Side-chain swaps in a minibinder against an Hsp90 activator homologue

The target is the Activator of Hsp90 ATPase homologue 1/2-like C-terminal domain-containing protein from Micrococcaceae.

Target sequence: MGISVRDEESGLQFSRVFDAPPEVVFACLTQPEHLTHFWARLGASAPTDDIRIDPRPGGRFETLIINNESGATYATRSVFLEVQAPNSLVWHEKHTNMTVSITLAALPAGKTLFHLHQTNVPDIVRLPRNQAGFKTTLDKLADYLHHLTQGAQQ

Starting binder sequence: MSALEKFLKSLAKSEEGKVLAEVLRAWKEMIEKELSKEEAKELVEELERALKSDEILAAIAYYLAKNAGKAKTGKEAVKMILEFAKKYE

Folding the sequences together gives this model.
């Protein structure tokens, strides 16, 4: 599965096709019991008990990211600006001062075109290794979605 | 191997093209039911002419994230891509 990345003056963009419908992808992005399985780059964790997510305008989206090797922690603190289930999420990240916009477009055969756009992106987030780290989060989500849809159909 | 399948494999040689190839693959069965083999060959030739740069391939992924849900047929999905590509130039 391919991941398209654009790094331009207007921001940093990621696109990917997922083998699940928008409703399932949206649920995974908005529920702590799903998020904990993929929401952190490879080598890091986001414990369920430390995820706070209220997917409505003004709602909080907060996590604690733990580096699995070092134990170092990194808190994320965001506020939702816009939520339209199952197709759109927009939040502002206080910890980076970025705005993140996600769209989920339905494709035939129960698939989704996922697109994420980050604006006001700090230089550290633009570093190639940090972009590669986010690609691993999308790989983890793809694997998790495949597991869920295979299990649900049985 | 169909003309569309050969095109999708060629498109997937780049990272930017992989995402568009996966989008079009989701529409592949509908396109192949809607079009004769001759019509599909013509469609592939149009796509090949329109989609020659990594820049346009990346731009189409963003456009489709906003617009793919509006297409109800395989013909509409491809028309949407071709119309965007013509305006992008």
């Amino acid at each position: 599965m391919g991941i398209s990345v654009r790094d331009e003056e207007s921001g940093l963009q990621f696109s990917r096709v997922f083998d699940a419908p928008p409703e399932v992808v949206f649920a995974c992005l908005t529920q702590p019991e799903h998020l904990t399985h993929f929401w952190a780059r490879l080598g890091a964790s986001a414990p369920t008990d430390d995820i706070r997510i209220d997917p409505r305008p003004g709602g909080r989206f907060e996590t604690l990211i733990i580096n699995n090797e070092s134990g170092a922690t990194y808190a994320t603190r965001s506020v939702f600006l816009e939520v339209q289930a199952p197709n759109s999420l927009v939040w502002h990240e206080k910890h980076t001062n970025m705005t993140v916009s996600i769209t989920l477009a339905a494709l035939p055969a129960g698939k989704t075109l996922f697109h994420l756009h980050q604006t006001n992106v700090p230089d550290i987030v633009r570093l190639p290794r940090n972009q590669a780290g986010f690609k691993t989060t999308l790989d983890k989500l793809a694997d998790y979605l495949h597991h869920l849809t295979q299990g649900a159909q049985q | 191997m169909s003309a569309l399948e050969k095109f999708l494999k060629s498109l997937a040689k780049s990272e930017e093209g992989k995402v568009l190839a996966e989008v079009l693959r989701a529409w592949k069965e509908m396109i192949e039911k809607e079009l004769s083999k001759e019509e599909a060959k013509e469609l592939v030739e149009e796509l090949e002419r329109a989609l020659k740069s990594d820049e346009i391939l990346a731009a189409i992924a963003y456009y489709l994230a906003k617009n793919a849900g509006k297409a109800k047929t395989g013909k509409e999905a491809v028309k949407m891509i071709l119309e965007f590509a013509k305006k992008y130039e």

All structures here, and all verdicts on whether a swap strengthens, weakens or maintains binding, are computed rather than measured.

The first mutant swaps methionine 30 to arginine in helix 2 of the binder, where the methionine rests against the target's Pro108. It is predicted to associate about as readily as the parent, meaning the best design so far. Arg30 still leans on Pro108, probably because its hydrocarbon stem can stand in for methionine, while binder Ala58 loses touch with target Arg6. The swap is not kept.

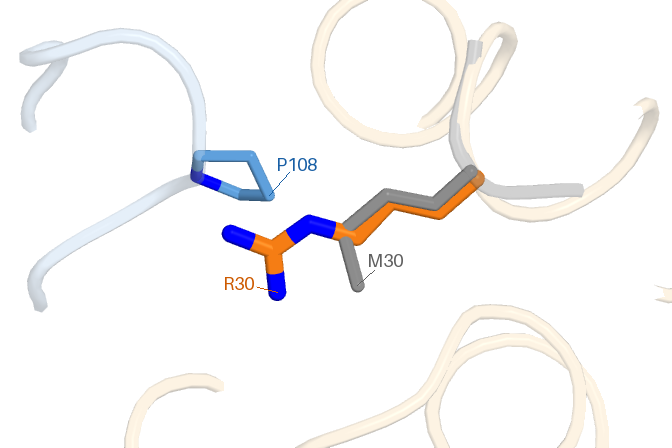
Methionine 30 to arginine beside target Pro108, with the old side chain gray, the new one orange and target residues blue. Here and below, any dashes link polar atoms that lie close in one sampled model; the text follows the consensus of the predictions, so the two can differ.

In helix 4, a mutant combines leucine 64 to phenylalanine with alanine 65 to glycine. Leu64 grazes target Ala105 and Leu113, and Ala65 sits against target Leu113 and His115. Once these swaps are made, the binder is predicted to hold the target far more loosely, so the parent stays. Both new residues make only glancing contact. Glycine removes a packing methyl group and tends to destabilize helices, a plausible cause, although the phenylalanine may share the blame.

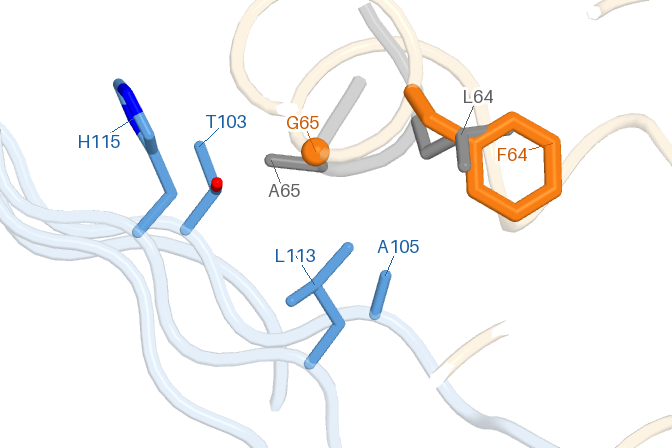
Leucine 64 to phenylalanine and alanine 65 to glycine, with target Thr103, Ala105, Leu113 and His115.

Next come tryptophan 27 to phenylalanine and alanine 65 to leucine. Trp27, in helix 2, lies against target Pro108, while Ala65 meets target Leu113 and His115. Here's the deal with this mutant: it is predicted to bind far worse, and it is dropped. No reliable bound arrangement emerges, so its contacts cannot be read. Leucine may be too large for the alanine's space, but the two effects cannot be separated.

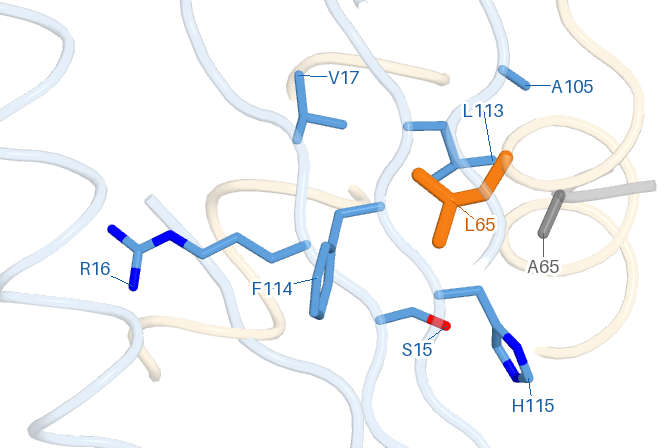
Alanine 65 to leucine, laid onto the parent's pose, near target Ser15, Val17, Ala105, Leu113 and His115.

Another mutant pairs alanine 65 to phenylalanine with alanine 68 to isoleucine. Ala68, a helical turn beyond Ala65, only brushes target Ala105, Ala106 and Leu107. This mutant is expected to associate far less readily than the parent and is set aside. Ile68 now presses on target Leu107, and Phe65 meets target Thr103 and His115 but gives up Leu113. The ring probably cannot settle where the methyl group did, a reminder that added contacts need not mean a better fit.

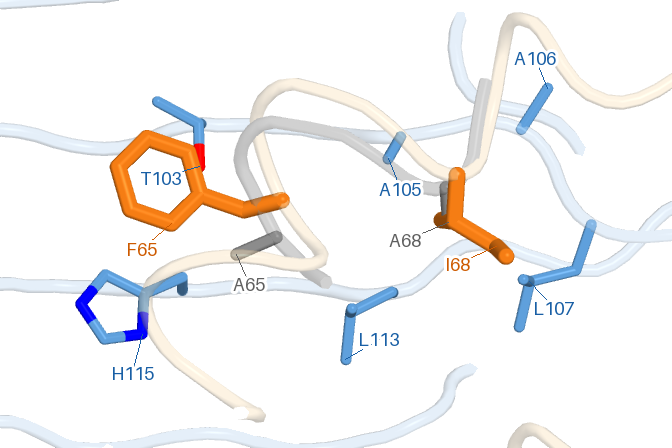
Alanine 65 to phenylalanine and alanine 68 to isoleucine, with target Thr103, Leu107, Leu113 and His115.

Back in helix 2, lysine 18 to asparagine accompanies tryptophan 27 to methionine. The old residues touch target Gly2 and Pro108, respectively. With both swaps in place, modelled binding is far looser, and neither is kept. The binder cannot be placed on the target with confidence. Aromatic rings stack well on proline, so losing the ring may matter, as may shortening the lysine.

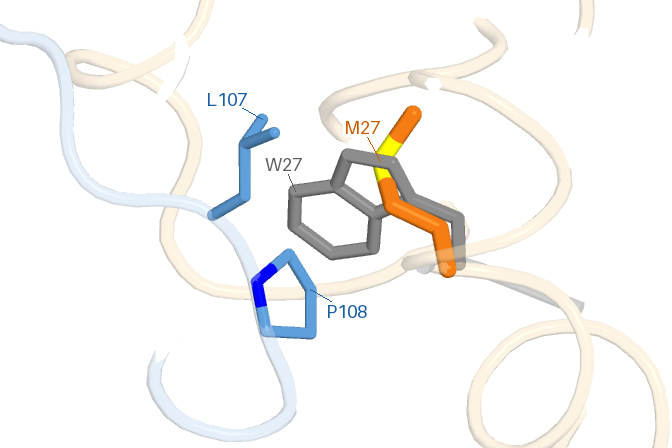
Tryptophan 27 to methionine, with target Leu107 and Pro108.

The following mutant carries methionine 30 to valine and lysine 66 to tryptophan. Met30 contacts target Pro108, and Lys66, in helix 4, lies along target Thr103. The prediction is that it binds far worse, leaving the parent unchanged. Val30 has no lasting contact and Trp66 merely skims Thr103. The binder also shifts, its Lys18 leaving target Gly2 and its Val19 leaving target Ile3 and Ser4. Swaps at one end of the interface apparently can unseat the other.

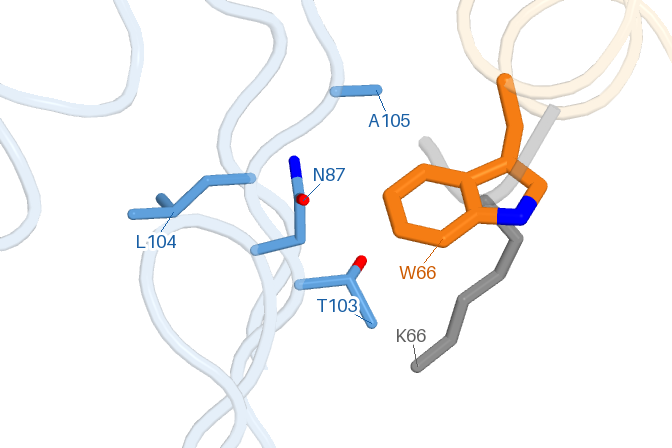
Lysine 66 to tryptophan, with the parent laid onto the new pose, near target Asn87, Thr103, Leu104 and Ala105.

Now consider glutamate 15 to valine with tryptophan 27 to serine, both in helix 2. Glu15 lightly touches target Ile3, and Trp27 covers target Pro108. The mutant is computed to associate far less readily than the parent and is discarded. There is no trustworthy complex to inspect. A small, polar serine would probably leave the proline uncovered, and valine suits a helix less well than glutamate does.

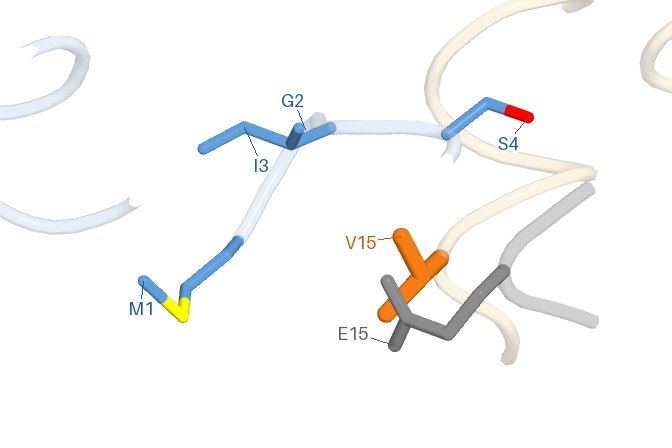
Glutamate 15 to valine, with target Met1, Gly2, Ile3 and Ser4.

Glutamate 22 to tryptophan is then tried with alanine 68 to lysine. Glu22, in helix 2, nestles against target Met1 and Val17 and hydrogen bonds to the backbone of target Gly2, whereas Ala68 hardly reaches the strand around target Ala106. Once the pair is introduced, the binder is expected to bind far more loosely, so the parent stands. Its placement is again uncertain. Tryptophan cannot accept a hydrogen bond as glutamate does, which may be part of the cost.

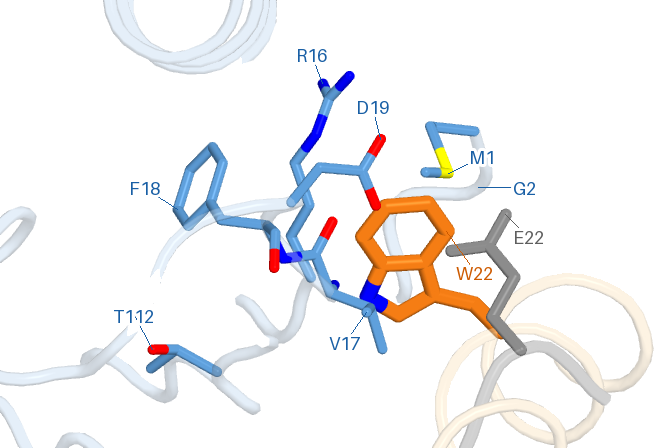
Glutamate 22 to tryptophan, laid onto the parent's pose, near target Met1, Gly2, Arg16 and Val17.

A further mutant swaps glutamate 15 to serine and glutamate 22 to asparagine, changing two acids that face the target's first residues. So here's the deal: predicted binding is worse, and the swaps are dropped. Ser15 makes no steady contact, and Asn22 keeps target Val17 but loses Met1 and the hydrogen bond to Gly2. Asparagine is polar too, but it seems to lack the reach or charge for this job.

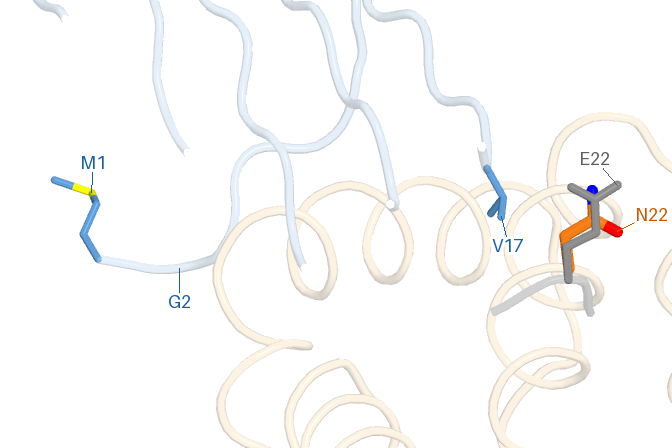
Glutamate 22 to asparagine, with target Met1, Gly2 and Val17.

Alanine 58 to aspartate comes with alanine 85 to valine. Ala58, in helix 4, rests on target Arg6, while Ala85, in helix 5, has no regular partner on the target. The mutant is predicted to associate less readily than the parent and is not retained. Neither new residue holds a contact, although the backbone of binder Ala65 gains a hydrogen bond to target Thr103. An acid near an arginine does not guarantee a salt bridge, and here the geometry may be unsuitable.

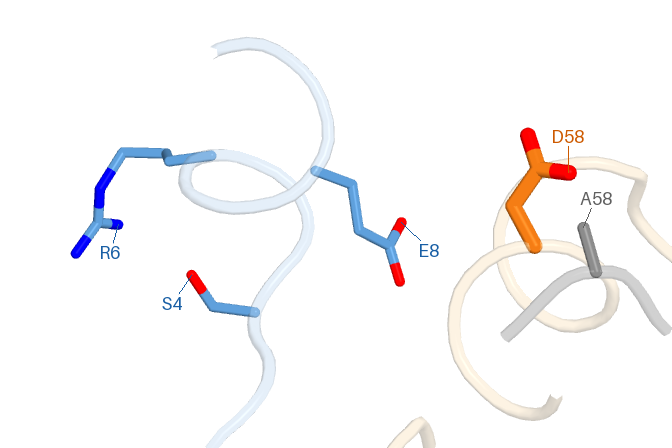
Alanine 58 to aspartate, with target Ser4, Arg6 and Glu8.

Further along helix 4 are tyrosine 62 to arginine and glycine 69 to serine. Tyr62 lies against target His115, and Gly69 just reaches target Ala106. Once these swaps are adopted, the binder is predicted to bind more tightly, and it becomes the parent. Arg62 forms a salt bridge with target Glu8 and both touches and hydrogen bonds to target Gln13, despite sitting near the like charge of target Arg6. Binder Glu15 also gains a hydrogen bond to the backbone of target Ile3. Ser69 still only grazes Ala106, so the new polar contacts are a plausible explanation, but neither swap is tested alone.

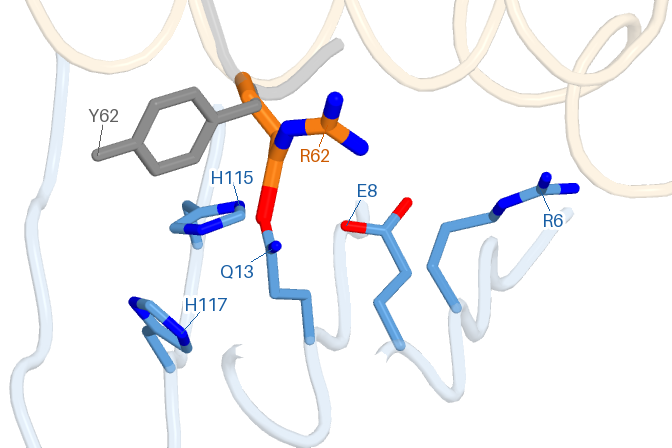
Tyrosine 62 to arginine, with target Arg6, Glu8, Gln13, His115 and His117.

On this parent, a mutant combines leucine 64 to proline with alanine 65 to glycine. Leu64 skims target Ala105 and Leu113, and Ala65 still fits against target Leu113 and His115. The computed verdict is far worse binding, and both swaps are rejected. Pro64 takes up Leu113 and His115 while Gly65 scarcely touches Leu113. Binder Glu15 loses its new hydrogen bond, and target Arg6 loses both a salt bridge with binder Glu16 and contact with binder Ala58. Proline and glycine both disfavor helices, so helix 4 is probably distorted.

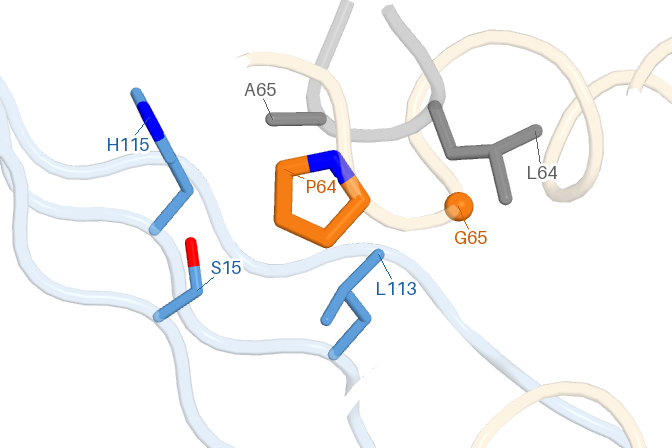
Leucine 64 to proline and alanine 65 to glycine, with the parent laid onto the new pose, near target Ser15, Leu113 and His115.

A single swap, tryptophan 27 to tyrosine, changes the ring lying on target Pro108. This mutant is predicted to associate more readily than the parent and replaces it. Tyr27 touches target Leu107 as well as Pro108. Elsewhere, binder Glu16 settles against target Arg6, and binder Arg62 no longer crowds that positive charge. The smaller ring may let the binder seat better, though the phenylalanine mutant, which also carries Leu65, shows that such a ring is no guarantee.

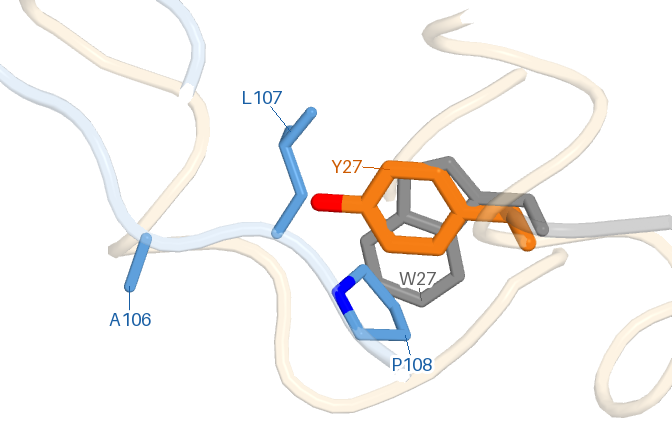
Tryptophan 27 to tyrosine, with target Ala106, Leu107 and Pro108.

Next door, alanine 26 to threonine alters a residue that sits on target Leu107. With this swap in place, the binder is expected to bind far more loosely, so the parent stays. Thr26 reaches target Leu107, Pro108 and Lys111, but binder Glu15 loses its hydrogen bond to target Ile3, and binder Lys18 and Val19 come away from target Gly2. The extra bulk may lever the other end of helix 2 off the target in this parent.

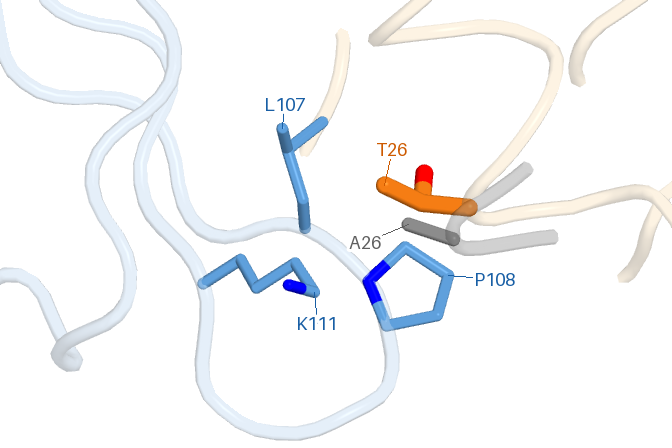
Alanine 26 to threonine, with target Leu107, Pro108 and Lys111.

Alanine 26 to threonine is also tried with alanine 61 to isoleucine. Ala26 rests on target Leu107, and Ala61, in helix 4, brushes target Ser15 and Leu113. Here's the deal with this pair: it is predicted to bind better, and both swaps are kept. Thr26 touches the same residues as in the single mutant, but the contacts with target Gly2 and Ile3 survive. Binder Glu16 gains packing and a hydrogen bond with target Ser4, and binder Val19 trades target Ser4 and Ser15 for Arg16. Only Ile61 separates the two threonine mutants, so it makes the difference, yet its own contacts remain faint and do not explain why. Perhaps it adjusts how the helices sit together.

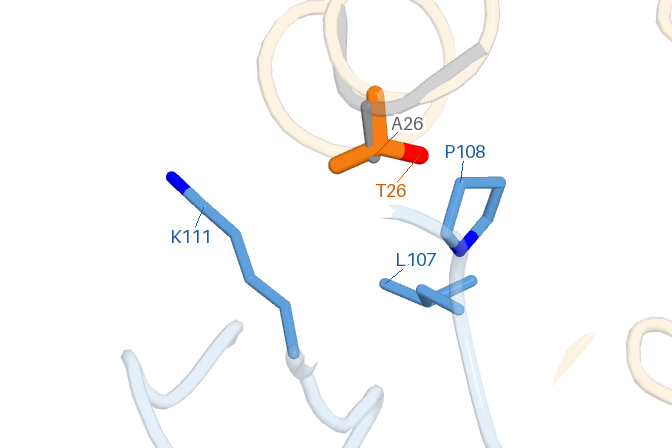
Alanine 26 to threonine in the double mutant, with target Leu107, Pro108 and Lys111.

That mutant is the best design overall and is predicted to bind far better than the start, in a confidently modelled complex. It carries alanine 26 to threonine, tryptophan 27 to tyrosine, alanine 61 to isoleucine, tyrosine 62 to arginine and glycine 69 to serine.

Final binder sequence: MSALEKFLKSLAKSEEGKVLAEVLRTYKEMIEKELSKEEAKELVEELERALKSDEILAAIIRYLAKNASKAKTGKEAVKMILEFAKKYE

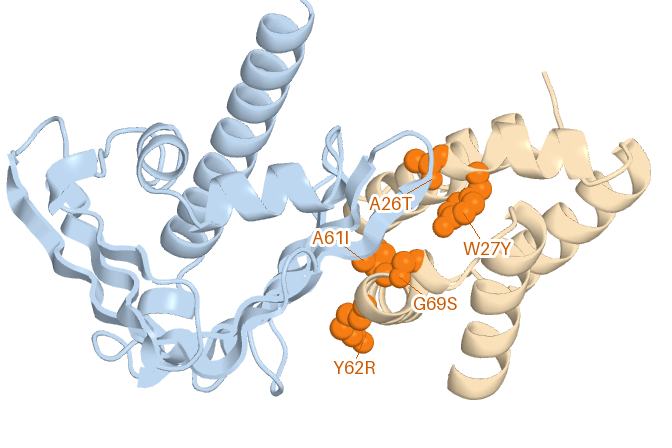
The whole final complex, with the target pale blue, the binder pale orange and side chains that differ from the start as orange spheres.

The predictions favor a binder whose helix 2 holds two parts of this target at once. At one end, binder Glu15, Glu16 and Glu22 make polar contacts with target Gly2, Ile3, Ser4 and Arg6, supported by packing from binder Lys18 and Val19. At the other, binder Val23, Thr26, Tyr27 and Met30 cover target Leu107 and Pro108. Tyrosine is preferred at position 27, position 30 tolerates another long side chain, and threonine at 26 is favored only alongside isoleucine at 61.

On helix 4, the favored design has Glu55 and a small Ala58 against target Arg6, arginine at 62 reaching target Glu8 and Gln13, and alanine at 65 against target Leu113 and His115. With the caution that these lessons come from paired swaps, the predictions argue against glycine or bulk at 65, proline at 64, aspartate at 58, a nonaromatic residue at 27 and replacing Glu22. They also disfavor local gains in packing that cost the binder its hold on the target's first few residues.